Designing a nanobody against a Sphingomonas DUF892 family protein

The surface of this Sphingomonas DUF892 family protein mixes greasy side chains with charged ones across helices and loops. A binder must cover the former without stranding the latter away from water. Every structure and outcome here comes from prediction rather than measurement, so real binding may differ.

Target: MSQLATTPLDLFILALQDLHDGECAWTDRVPGIAERIEDERLAAALQSATGQGRERADRLAAIATALRVDIAGAENIWLRAILEDAHRDTTMIEQGPLLDIALIGAFRKGVQADRVSYETAIALARSLGLGDAERAMTLSRDQLTGTDETLAGLLQEIAARSVLPAESR

Starting nanobody: EVQLLESGGGLVQPGGSLRLSCAASGRGFIILYMAWFRQAPGKERELVSEIRPFGQIKYADSVKGRFTISRDNSKNTLYLQMNSLKPEDTAVYYCNALVVYRGVLGDYWGQGTLVTVSS

Computed backbone of the complex, before any changes:
């Protein structure tokens, strides 16, 4: 973007582009990070979440098409940094339950950041009378809520397993 | 129930100027995008100029430097200042808007205003 946002529509387009970049970054990066996951249920949950992220990106692109605007144009700095931190965890933590726990924490931060951004975009869509966009983004926000709930449950289960007695070698 | 009405067309000599207006009327609508198109006899309708989000303005190459688009949001009115007119600019000029009305996104067109540039 070479010009400042000065209208609610401008801000909505910026939000749309930022969300889309974030969903693309997620779907591009999470599979590689997830290869280091030990717990099969967590791996399956992230695979499902990646598929949902692709669906969300498609919904955002459809909104941009309806508005006759380019979906490209913004970079989601926050989500990209969260994903970089998650990658860094894979180089600092031994593969196993502790890495799985750390990665859940990182991914939940990303999910929550995404949800907050969707709430802002939904409010703008409502104010602009963009009913189809509002409904599509609400579906996306609700998917993120479900993903966070799944990851929270897995955190509890995996953390409980990571407390084991000292073992003979 | 959104209506677009163009005005300001007419006959002008080469090198002359005209100012077109497009007033949007009705209630309960939000205009997202406005543009001018034109259609010469026997030709397809072509984009002349548009105001895009972030205040980005685009012009067809054939009118750059001669035409200026502007918008008065308080009056829901789009303008096209046409200077240094050429016979090739002869066309019916149409106002186009992308509008949200009662939650439905729609593409609206005016009836057109004729511009004739001749010696």
């Amino acid at each position: 973007m070479s010009q400042l946002a000065t209208t609610p529509l401008d801000l909505f387009i910026l939000a749309l582009q930022d969300l889309h970049d974030g969903e693309c970054a997620w779907t591009d990066r999470v599979p590689g990070i997830a290869e280091r996951i030990e717990d099969e249920r967590l791996a399956a949950a992230l695979q499902s979440a990646t598929g949902q992220g692709r669906e969300r990106a498609d919904r955002l692109a459809a909104i941009a098409t309806a508005l006759r605007v380019d979906i490209a144009g913004a970079e989601n700095i926050w989500l990209r940094a969260i994903l970089e931190d998650a990658h860094r965890d894979t180089t600092m933590i031994e593969q196993g339950p502790l890495l799985d726990i750390a990665l859940i924490g990182a991914f939940r931060k990303g999910v929550q950041a995404d949800r907050v951004s969707y709430e802002t975009a939904i409010a703008l869509a409502r104010s602009l009378g963009l009913g189809d966009a509002e409904r599509a983004m609400t579906l996306s926000r609700d998917q993120l809520t479900g993903t966070d709930e799944t990851l929270a449950g897995l955190l509890q289960e995996i953390a409980a397993r990571s407390v084991l007695p000292a073992e003979s070698r | 129930e959104v209506q677009l009405l163009e005005s300001g067309g007419g006959l002008v000599q080469p090198g002359g100027s005209l100012r077109l207006s497009c007033a949007a009327s009705g209630r309960g609508f939000i205009i997202l995008y406005m543009a001018w198109f034109r259609q010469a006899p026997g030709k397809e309708r072509e984009l002349v100029s548009e105001i895009r989000p972030f205040g980005q303005i685009k012009y067809a190459d054939s009118v750059k430097g001669r035409f200026t688009i502007s918008r008065d949001n308080s009056k829901n009115t789009l303008y096209l200042q046409m200077n240094s007119l050429k016979p090739e600019d002869t066309a019916v000029y149409y106002c186009n808007a992308l509008v949200v009305y009662r939650g439905v996104l729609g593409d609206y067109w005016g009836q057109g205003t004729l511009v004739t540039v001749s010696s």

Numbering is sequential along each chain, not an antibody scheme. All substitutions are in the binder, whose recognition loops are CDR1, CDR2 and CDR3. Each variant is built on and compared with the running best.

Problem. The starting design has no reliable pose, so its CDR1 residue L32 has no known partners. Is L32->I bad news for predicted binding?

Solution. No, it is good news, and the variant becomes the running best. I32 rests against target L9 and L67. Its branching near the backbone may suit this hydrophobic patch.

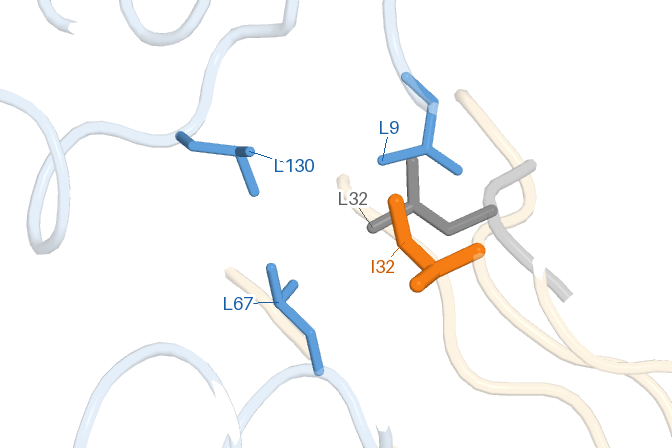
L32->I beside target L9, L67 and L130, with the old side chain gray, the new one orange and target residues blue. In every panel, a dashed line is a polar contact in that particular model; the discussion ignores those that don't recur across predictions.

Problem. Binder Y33 (CDR1) lies against target R68, and binder N96 (CDR3) hydrogen-bonds to it. Would Y33->K with N96->Y strengthen predicted binding?

Solution. No, it would weaken greatly, leaving no dependable pose. Lysine may repel the arginine, and tyrosine may crowd it.

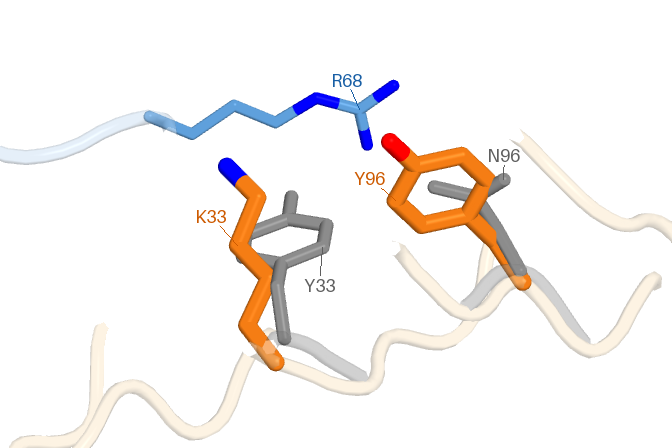
N96->Y and Y33->K near target R68, overlaid on the earlier pose.

Problem. In CDR3, L98 contacts target L67 and R68, while G103 grazes target G129 and G131. Verdict on L98->Y with G103->D?

Solution. Highly beneficial in the model, and both are kept. Y98 preserves the packing and hydrogen-bonds to the target's A66 backbone, while D103 only brushes the target. Binder Y33 replaces N96 in bonding to target R68. The tyrosine's added hydroxyl is a plausible cause, though neither substitution is isolated.

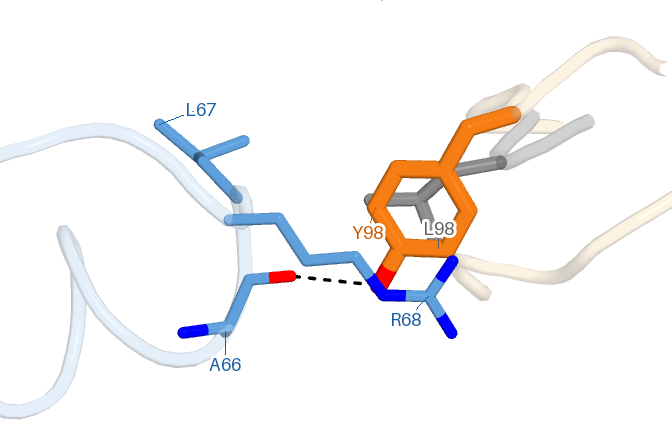
L98->Y beside target A66, L67 and R68.

Problem. Binder F54 (CDR2) touches target Q3, A5, D10, I13 and L14, and Y98 holds target A66 to R68. Is F54->W with Y98->H bad news for predicted binding?

Solution. Yes, very bad, and no credible pose emerges. Tryptophan may be too bulky, or histidine too short to reach the target backbone.

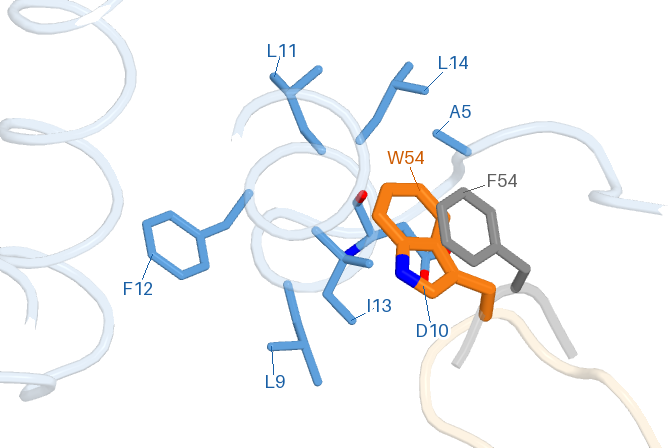
F54->W near target D10, I13 and L14, overlaid on the earlier pose.

Problem. Binder R52 (CDR2) hydrogen-bonds to the backbone of target R68, whose side of the site Y98 also covers. Would R52->D with Y98->E strengthen predicted binding?

Solution. No, it would fall sharply, with no settled pose. Acids may look apt near arginine, but carboxylates cannot donate hydrogen bonds to backbone carbonyls.

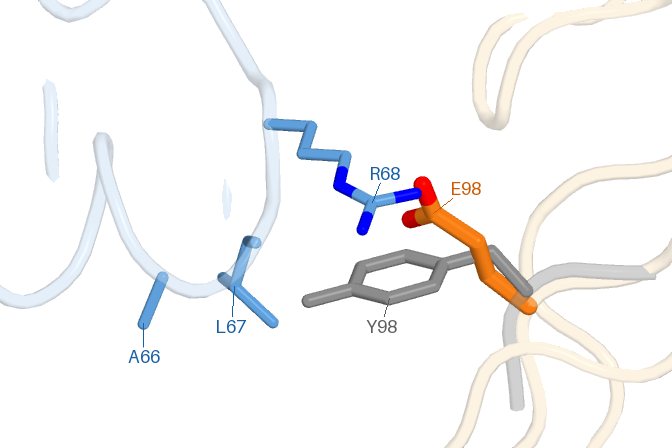
Y98->E near target A66, L67 and R68, overlaid on the earlier pose.

Problem. Binder R52 bonds to the target's R68 backbone, and F54 covers target I13 and L14. Verdict on R52->V with F54->R?

Solution. Severely detrimental, by prediction. V52 makes no lasting contact. R54 hydrogen-bonds to target Q17 and the Q3 backbone but leaves I13 and L14, apparently a poor trade.

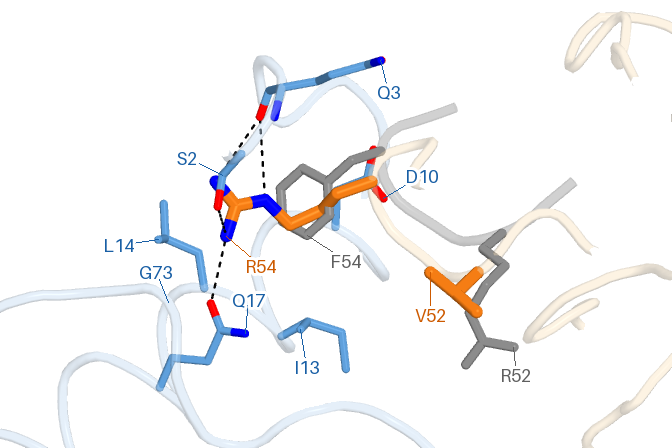
F54->R and R52->V, with target Q3, D10, I13, L14 and Q17.

Problem. Binder P53 (CDR2) leans on target I13, and Y98 on target L67 and R68. Is P53->G with Y98->A bad news for predicted binding?

Solution. Yes, very bad, with no trustworthy pose. Both remove packing surface, and glycine probably loosens the loop.

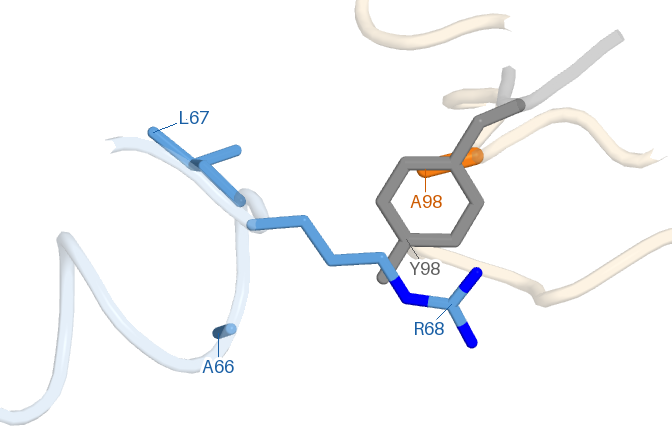
Y98->A beside target A66, L67 and R68.

Problem. Binder I32 touches target L9, and L105 (CDR3) touches target A66 and L67. Would I32->T with L105->F strengthen predicted binding?

Solution. No, it would weaken considerably. F105 keeps the same partners and T32 adds a hydrogen bond to the target's L67 backbone, but binder Y33 loses target R68. A hydroxyl may suit this greasy patch poorly.

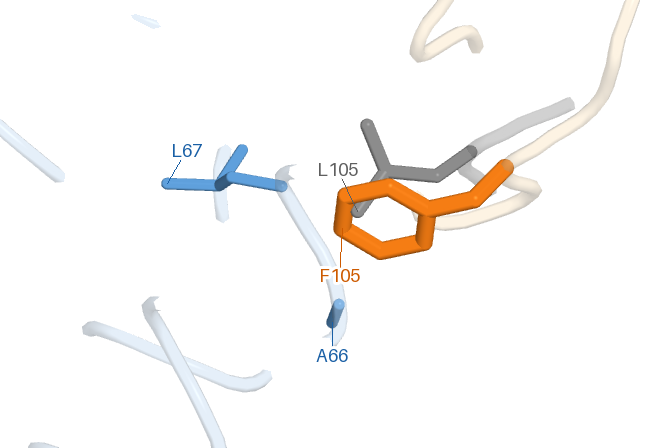
L105->F beside target A66 and L67.

Problem. Binder F54 spans target Q3 to L14, and D107 (CDR3) forms a salt bridge with target R68. Verdict on F54->I with D107->E?

Solution. Strongly detrimental in the model. The pose shifts, I54 retains only target D10 and L14, and binder E107, Y33 and R52 all lose target R68. Shape and reach seem to matter even when polarity is conserved.

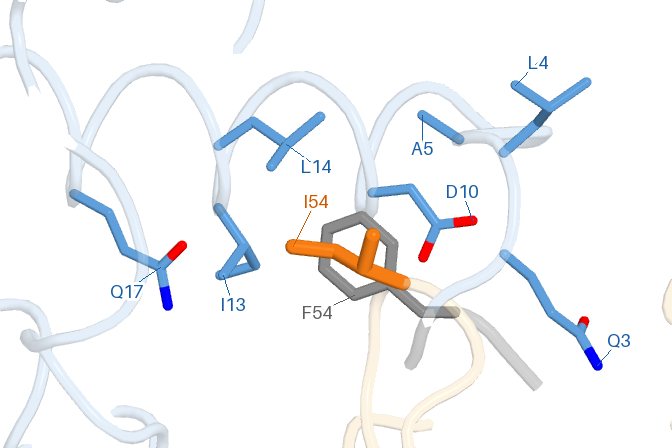
F54->I near target D10, I13 and L14.

Problem. Binder Y33 hydrogen-bonds to target R68, and Y98 to the target's A66 backbone. Is Y33->I with Y98->N bad news for predicted binding?

Solution. Yes, very bad, and the pose becomes uncertain. Removing both rings probably leaves target R68 poorly supported.

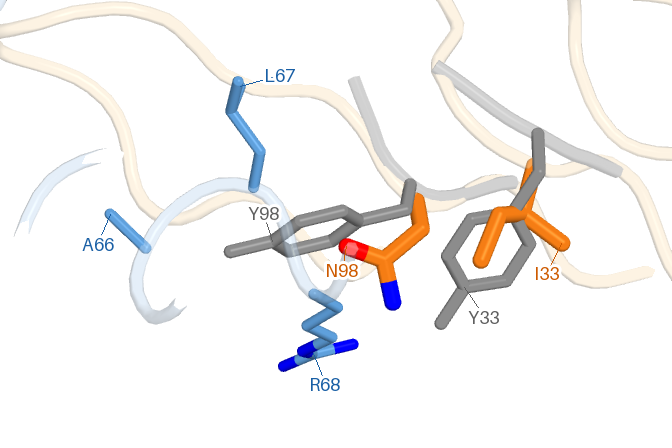
Y98->N and Y33->I near target A66, L67 and R68, overlaid on the earlier pose.

Problem. Binder Q56 (CDR2) skims target M1 to Q3, and L105 meets target A66 and L67. Would Q56->T with L105->F strengthen predicted binding?

Solution. Yes, and this becomes the running best. T56 skims target Q3, and F105 keeps its partners, perhaps covering them better. Binder I32 regains target L67, and D103 bonds to the target's D132 backbone despite their like charges. In hindsight, I32->T looks the likelier culprit when L105->F first appeared.

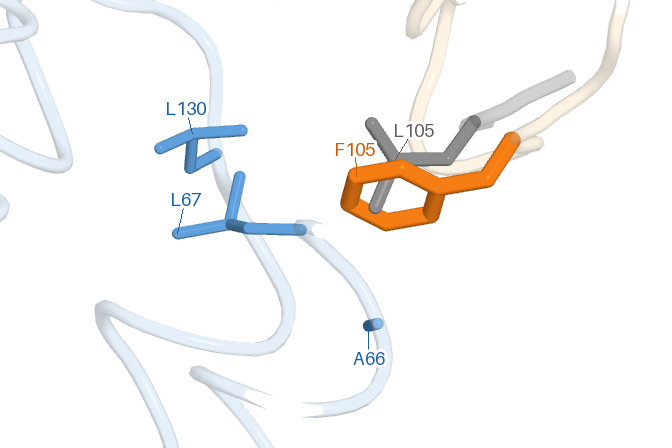
L105->F with target A66, L67 and L130.

Problem. Binder Y98 and F105 both contact target L67. Verdict on Y98->R with F105->L?

Solution. Predicted to be very detrimental, with no reliable pose. Leucine served at 105 earlier, so suspicion falls on placing arginine beside target R68.

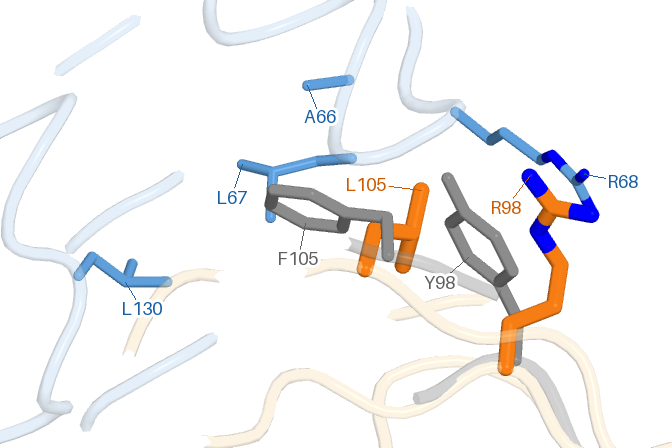
Y98->R and F105->L near target A66, L67, R68 and L130, overlaid on the earlier pose.

Problem. Binder I31 (CDR1) grazes target L9, and the backbone of F54 hydrogen-bonds to target D10. Is I31->R with F54->P bad news for predicted binding?

Solution. Yes, it is bad news. R31 remains peripheral. P54 touches target D10, I13 and L14 but loses Q3, A5 and the hydrogen bond, plausibly because proline has no backbone NH.

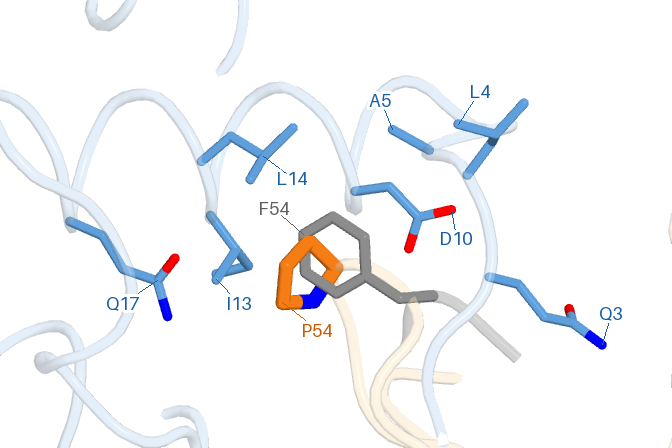
F54->P near target Q3, A5, D10, I13 and L14.

Problem. Binder Y33 bonds to target R68, while D103 now bonds to the target's G131 and D132 backbone and pairs with target R135. Would Y33->I with D103->G strengthen predicted binding?

Solution. No, it would weaken. I33 still lies against target R68 but cannot hydrogen-bond, and G103 merely brushes target G129. Either polar loss could be responsible.

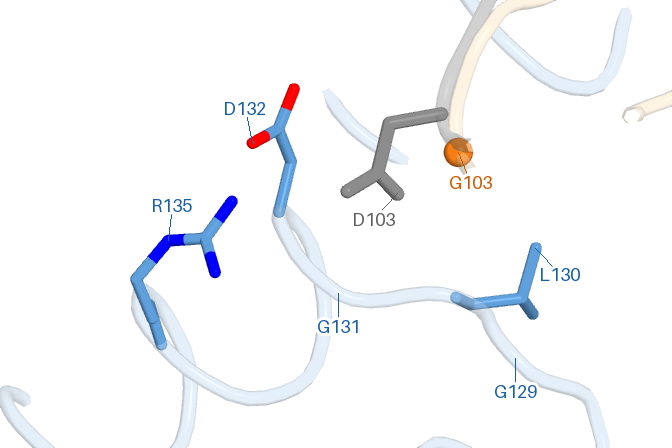
D103->G beside target G129 to D132 and R135.

Problem. Binder T56 skims target Q3, and D103 sits by target D132 and R135. Verdict on T56->I with D103->H?

Solution. Highly detrimental in the model. I56 settles against target Q3 and H103 bonds to the target's G129 and G131 backbone, but the R135 salt bridge disappears. That pairing may outweigh the repulsion from target D132.

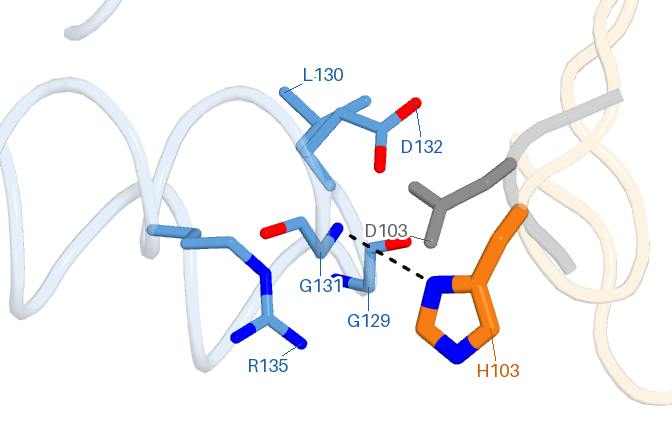
D103->H beside target G129 to D132 and R135.

Problem. Binder Y33 and R52 both hydrogen-bond to target R68. Is Y33->N with R52->V bad news for predicted binding?

Solution. Yes, very bad. N33 bonds to the target's L67 and R68 backbone, while V52 hardly reaches R68. The new bonds apparently cannot replace the ring and the long donor.

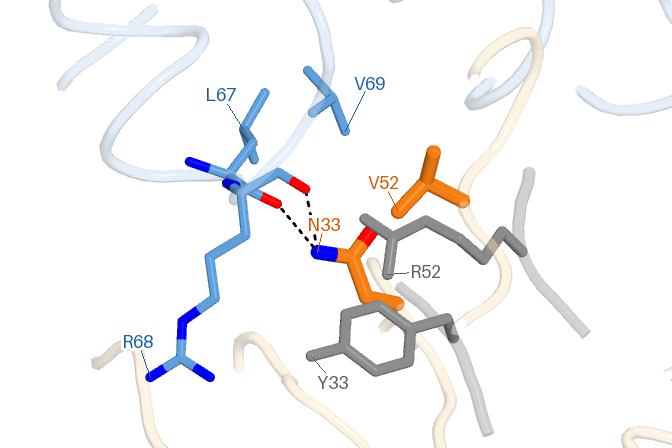
Y33->N and R52->V near target L67, R68 and V69.

Problem. Binder I30 (CDR1) grazes target L9 and L128, and G55 (CDR2) has no lasting partner. Would I30->L with G55->S strengthen predicted binding?

Solution. Yes, and both are kept. L30 nestles against target L128 and L130, a likely source of the gain. S55 has no steady partner, so contacts do not explain any part it plays.

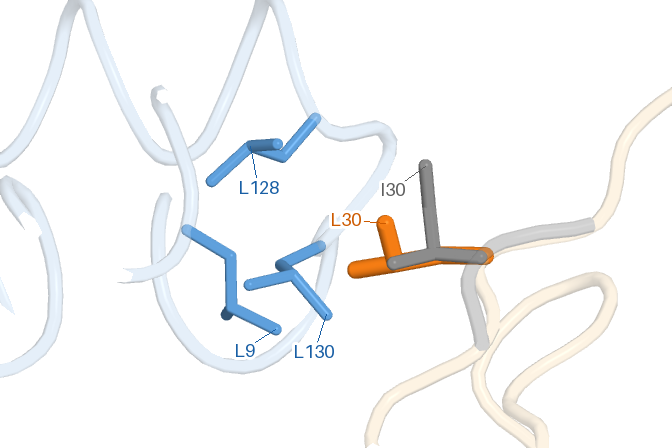
I30->L beside target L9, L128 and L130.

That variant is the overall best, with a confidently modelled interface and far better predicted binding than the start. It carries I30->L, L32->I, G55->S, Q56->T, L98->Y, G103->D and L105->F.

Final nanobody: EVQLLESGGGLVQPGGSLRLSCAASGRGFLIIYMAWFRQAPGKERELVSEIRPFSTIKYADSVKGRFTISRDNSKNTLYLQMNSLKPEDTAVYYCNAYVVYRDVFGDYWGQGTLVTVSS

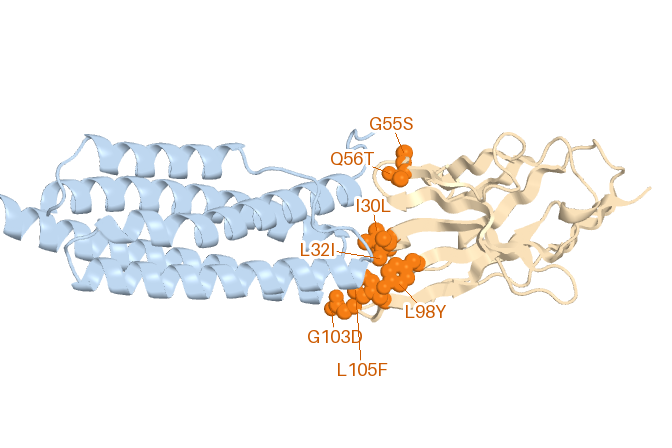
The final complex, with the target pale blue, the binder pale orange and side chains differing from the start as orange spheres.

The predictions favor hydrophobic binder residues over the target's leucines: I32 on L9 and L67, F105 on L67, L30 on L128 and L130, and V100 on L130. They favor surrounding target R68 with the binder's Y33 and Y98 rings, the R52 hydrogen-bond donor and the short acid D107. Binder P53 covers target I13, F54 adds a ring on target I13 and L14 and a backbone bond to target D10, and D103 supplies an acid for target R135.

Although paired substitutions blur individual blame, the predictions disfavor replacing binder Y33, R52, F54, Y98 or D103, adding positive charge beside target R68, and trading hydrophobic cover for extra hydrogen bonds.